Exposed hydrophobic side chains, loops with backbone groups open to hydrogen bonding, and flexible charged residues all share one site on this bacterial DapH/DapD/GlmU-related protein. A binder has to cover the greasy parts without stripping water from polar groups it cannot partner. All structures and binding outcomes here come from computation, not experiment.

The target: NFIKIGKRSNIQDLSTVHVWHREFDKKGKLRDAGFPTIIGDDVTIGHNCVIHACVIKNRVLIGMNAVIMDNALIEEDSIVGAGSVVTKGKKFPPRSLILGNPAKFVRELNDEEVSFLKQSALNYVDFKNEFLKDL

The starting 75-residue minibinder: MRVEAKRDGDYVTLKLISDDGHEESSMEVPAEEDEDGDVVVSAKDSKGNTASAVLDADDRLSSAIVIDKNGRVLV

Initially, the binder's strands lay V40, V54 and I65 over the target's L97, L99 and V106. One binder loop surrounds target K104 with D34, D36 and D38, while another brings R72 and V73 to target F116 and L61. Each trial makes substitutions in the template, the best design so far.

## Trial 1: The acidic loop and strand 4

If D36F+D38Q+V40A goes ahead, the template is predicted to remain by far the better binder. Both replaced aspartates give up salt bridges to target K104, and neither F36 nor Q38 finds a substantial contact. A40 still meets target V106 and adds K104, but this and fresh contacts from binder V54 and S62 apparently cannot compensate.

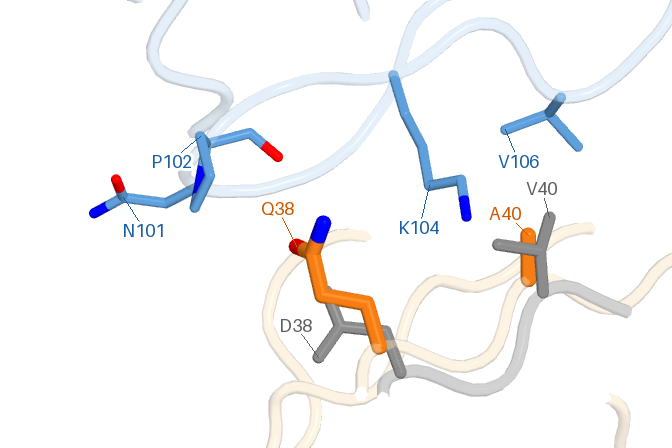
V40A and D38Q beside target N101, P102, K104 and V106, with old side chains gray, new ones orange and target residues blue. Each close-up shows one of several predicted models, with close polar atoms joined by dashes; only those that persist from model to model count as bonds in the text.

## Trial 2: Two rings and an arginine

In this model, D36Y+I65F+N70R appears to leave the binder much worse at binding. No reliable pose emerges to explain why. Removing D36's charge from target K104 may hurt, as may putting a bulky ring where strand 6's I65 fits against target L97 and L99.

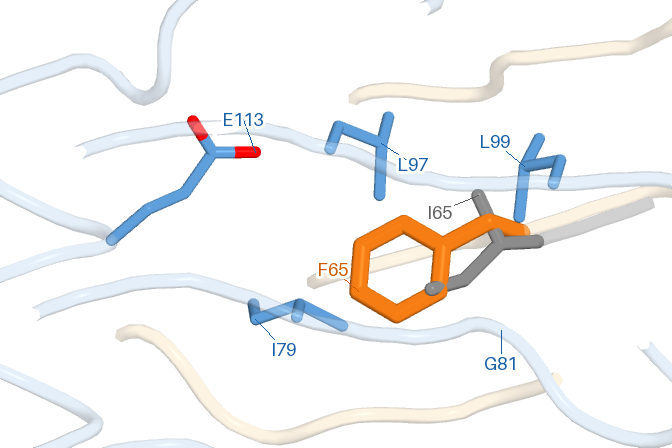
I65F among target I79, G81, L97, L99 and E113.

## Trial 3: Facing the target's helix

For binding, A64S+G71V+R72L is predicted to be very harmful. L72 keeps the arginine's contact with target F116 and reaches L61, but the binder shifts and its V73 loses L61. Replacing the flexible G71 could be straining this loop.

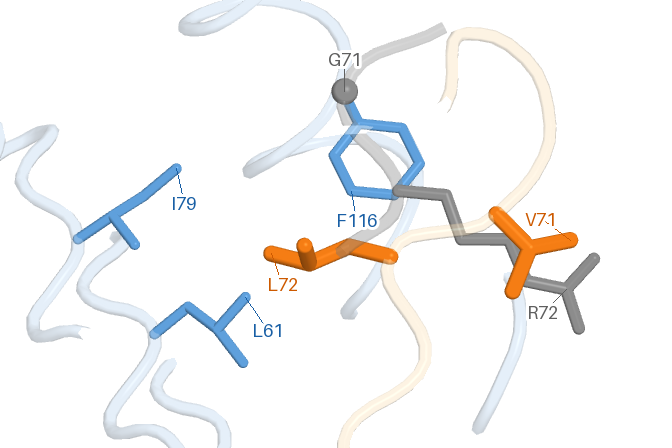
R72L and G71V near target L61, I79 and F116, with the old binder overlaid on the new pose.

## Trial 4: Three larger side chains

With D38E+I65F+V73F, the design is expected to fall far behind the template, and its placement is uncertain. Rings replace the compact side chains covering target L97, L99 and L61. I65F has now appeared in two steep declines, which suggests crowding, though it is isolated in neither.

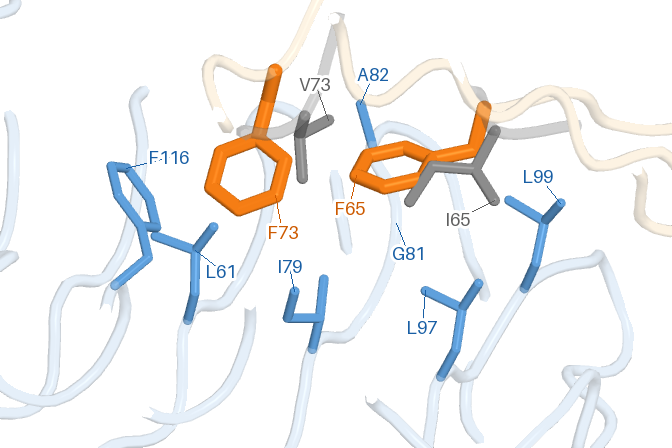
I65F and V73F with target L61, I79, L97, L99 and F116.

## Trial 5: Moving an aspartate

D38G+S62W+V73D appears to weaken modelled binding severely, leaving no trustworthy pose. D38's salt bridge to target K104 is no longer possible, and a charge replaces the valine resting on hydrophobic target L61. Tryptophan may also be too large for strand 6, where S62 skims target G100 and N101.

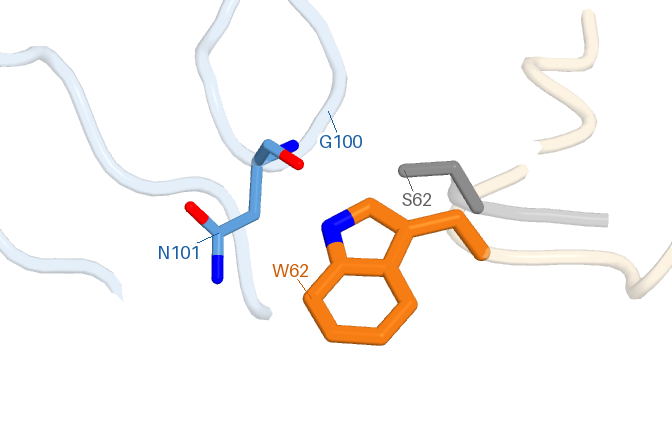
S62W next to target G100 and N101.

## Trial 6: Positions 38, 40 and 62

D38F+V40I+S62T is predicted to benefit binding, and all three substitutions enter the template. F38 trades a salt bridge for packing against target P102 and K104. I40 spans target K104 as well as V106, while T62 remains peripheral. A lysine offers a hydrocarbon stalk as well as a charged tip, so covering the stalk plausibly pays while D34 and D36 hold the tip.

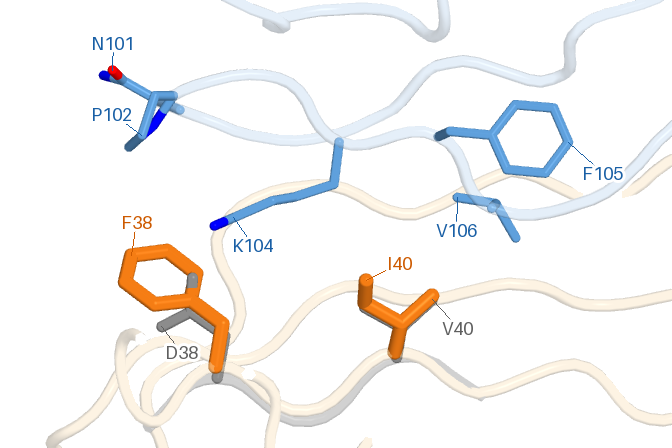
D38F and V40I beside target N101, P102, K104, F105 and V106.

## Trial 7: Rearranging loop charges

Against D34Y+D36E+K69D, the template is predicted to bind far better. Both remaining aspartates paired with target K104 change, one losing its charge and the other lengthening. D69 also puts an acid where lysine brushes target E112. Poorer charge matching is plausible, but the pose is too uncertain to confirm it.

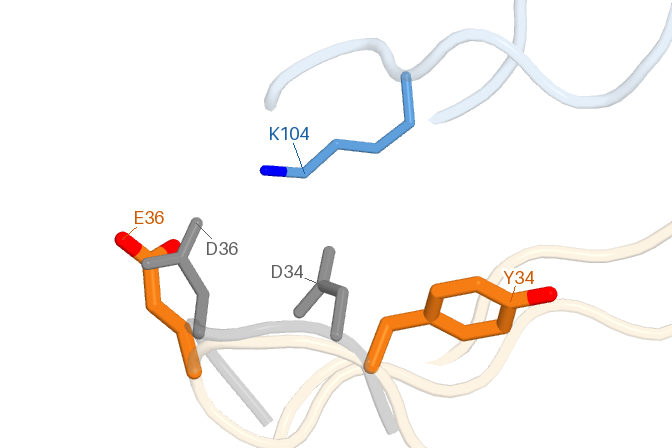
D36E and D34Y around target K104.

## Trial 8: Two tyrosines and a glutamate

In this model, D34Y+F38E+I40Y leaves a much weaker binder. E38 forms a salt bridge with target K104, but those from positions 34 and 36 disappear, as does F38's packing on target P102. Y34 leans on the lysine, while Y40 lies against target L99 and V106. The placement of acids and rings seems to matter.

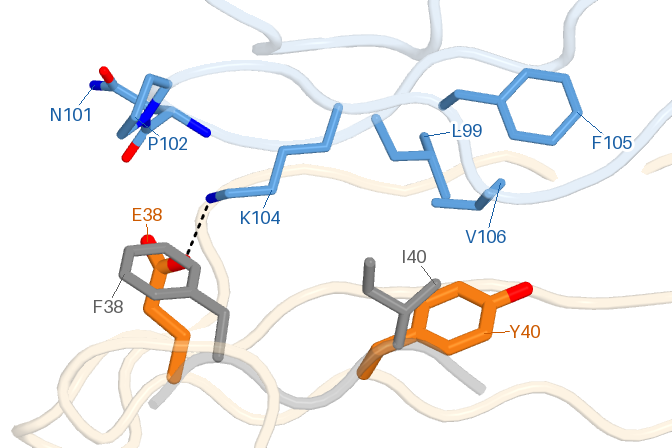
F38E and I40Y with target L99, P102, K104 and V106.

## Trial 9: Strand 6 and two loops

The computed effect of D36Q+S63W+N70L on binding is very damaging, and no dependable pose results. In the template, S63 hydrogen-bonds to target S84 and the backbone of A82, a close fit that tryptophan probably cannot reproduce. Q36 also removes a charge facing target K104.

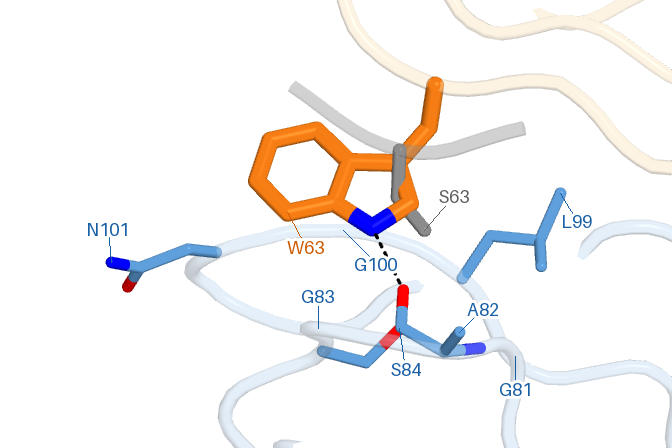
S63W beside target G81 to S84 and L99 to N101.

## Trial 10: Positions 38, 42 and 64

If F38I+S42D+A64V is adopted, predicted binding falls below the template's. D42 on strand 4 gains a salt bridge to target R107, and V64 makes a backbone hydrogen bond with target A82. However, I38 lacks the ring's contacts, I40 lifts off target K104 and V106, and E35 replaces D34 as a partner for that lysine. The lost packing seems to outweigh the polar gains.

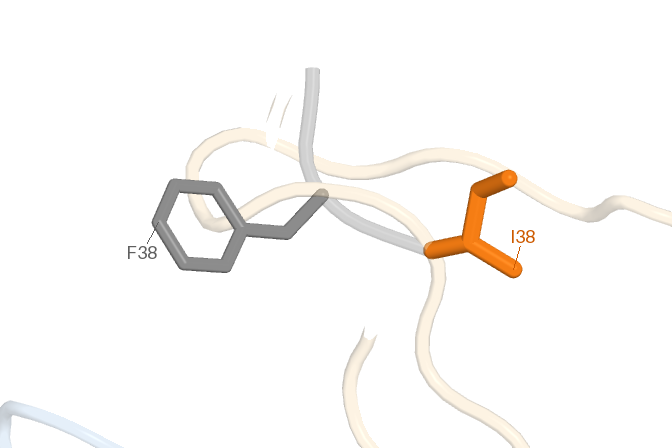
F38I, with the old binder overlaid on the new pose and no target residue near enough to draw.

## Trial 11: Glutamine, leucine and alanine

D34Q+I65L+V73A appears to reduce binding in the model. Q34 lets go of target K104, L65 keeps target L99 but loses L97, and A73 hardly reaches target L61. Binder I67 picks up L97, and other contacts form, but apparently too little is recovered.

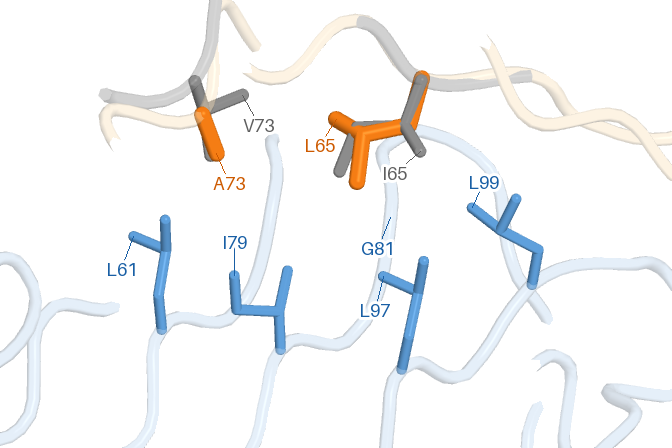
I65L and V73A among target L61, I79, G81, L97 and L99.

## Trial 12: A proline and two charges

For binding, A64P+N70E+G71K is predicted to be a large setback. K71 gains a salt bridge with target E112 and packs against F116, while P64 and E70 lose only glancing contacts. The contacts do not explain the drop. Proline may disrupt strand 6, or the loop may need glycine's flexibility.

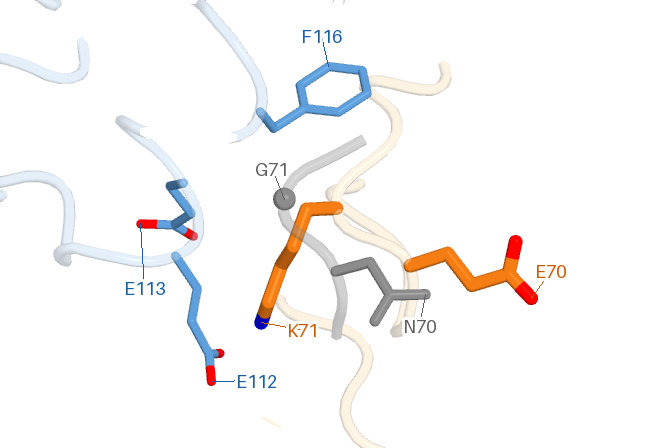
G71K and N70E facing target E112, E113 and F116.

## Trial 13: Adding hydrophobic bulk

The template is expected to far outperform D36W+A53V+A64L, which cannot be placed reliably on the target. The original alanines, on strands 5 and 6, only graze target L99. Larger replacements may not fit, and W36 sacrifices a salt bridge to target K104.

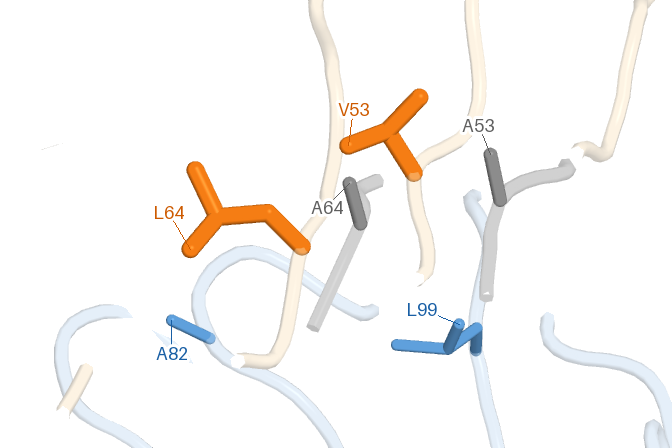
A64L and A53V near target A82 and L99.

## Trial 14: Positions 6, 58 and 65

In this model, K6S+D58K+I65V leaves binding about the same, so the template stays. Positions 6 and 58 have no lasting target contact before or after. V65 retains target L97 and L99, suggesting that a slightly smaller beta-branched side chain serves this strand position adequately.

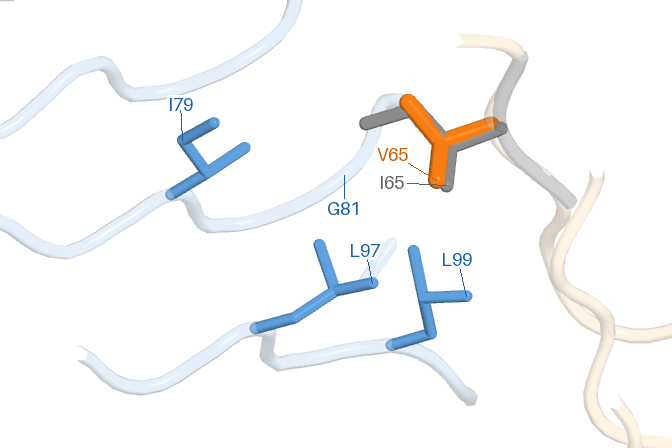
I65V with target I79, G81, L97 and L99.

## Trial 15: Long polar side chains

A53Q+A64K+R72E is predicted to harm binding greatly, although the contacts hardly change. Q53 and K64 still skirt target L99, and E72 still rests on target F116. One possible cause is the new negative charge near the helix carrying target E112 and E113.

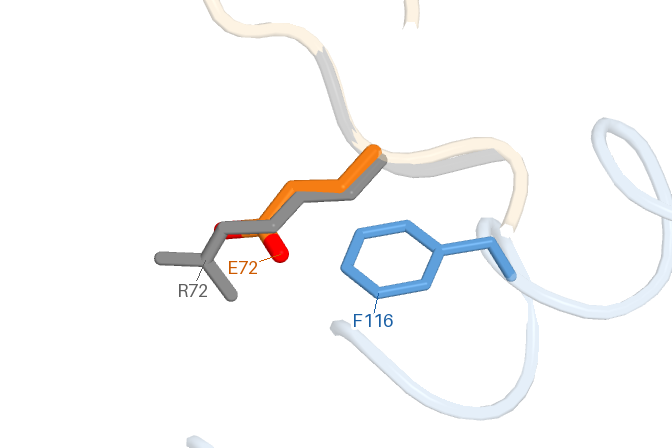
R72E against target F116.

## Trial 16: Strands 2, 5 and 6

If Y11W+T50I+S63N goes ahead, the template is predicted to be outperformed, so this design takes its place. I50 packs against target R107, which threonine only brushes. N63 gives up serine's hydrogen bond to target S84 but bonds to the backbone of both A82 and G83, and adds G100 to its packing on L99. Its longer amide seems suited to that loop. W11 makes no stable contact.

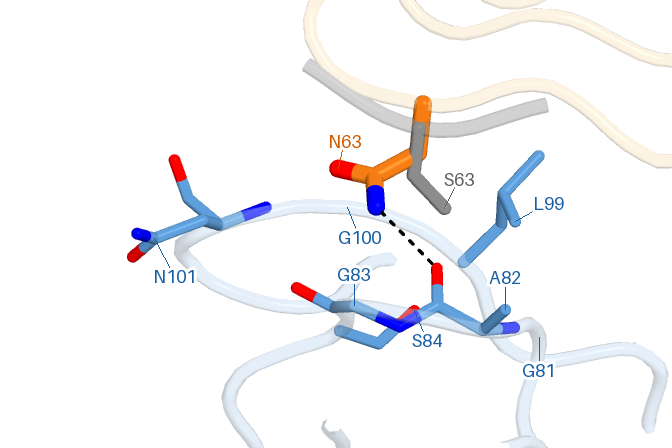
S63N beside target G81 to S84 and L99 to N101.

## Trial 17: Two acids and a serine

In this model, H22E+S52D+N63S appears to weaken binding. D52 on strand 5 turns light touches into packing on target L97, V106 and R107, plus a salt bridge to R107, while E22 stays out of contact. S63, however, loses asparagine's hydrogen bonds and its contact with target G100. That supports a role for N63, though partly burying D52 could also be costly.

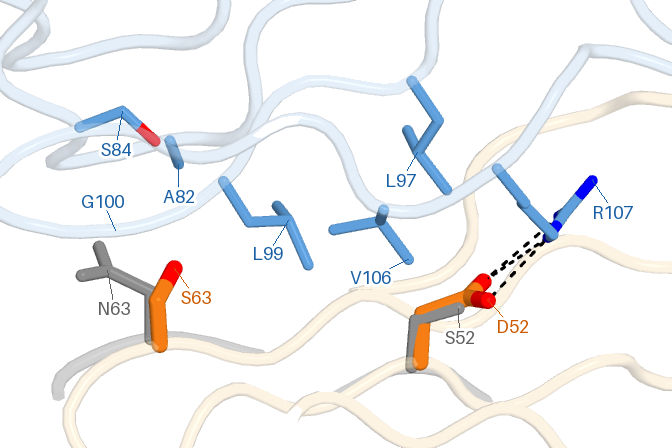
N63S and S52D with target A82, S84, L97, L99, G100, V106 and R107.

## What the target wants

The best design comes from trial 16. It carries Y11W+D38F+V40I+T50I+S62T+S63N and is predicted to bind far better than the start, with a confidently modelled interface.

Its sequence: MRVEAKRDGDWVTLKLISDDGHEESSMEVPAEEDEDGFVIVSAKDSKGNIASAVLDADDRLTNAIVIDKNGRVLV

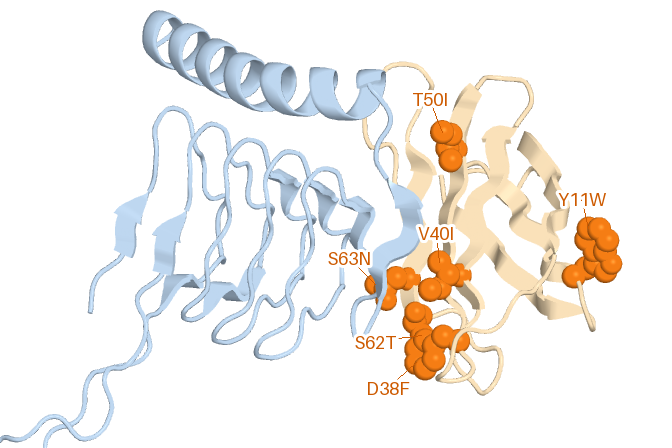
The final complex, with the target pale blue, the binder pale orange and side chains that differ from the start as orange spheres.

The predictions favor treating target K104 as both a charge and a greasy surface: aspartates at binder positions 34 and 36 pair with it, while F38 and I40 cover it and neighboring P102 and V106. They favor compact hydrophobic residues across the strands, with I50 on target R107, V54 on L99, and isoleucine or valine at 65 on L97 and L99. Asparagine at 63 supplies hydrogen bonds to the target's loop backbone. Binder I67, R72 and V73 complete the interface against target E113, F116 and L61.

Because the substitutions come in groups, individual effects remain inferences. Still, the predictions disfavor designs that replace D34, D36 or G71, put large rings at 62, 63 or 65, or alter A64, R72 or V73. New salt bridges to target R107 or E112 do not rescue the designs that carry them, so an added ion pair is best weighed against whatever packing and hydrogen bonds are lost alongside it.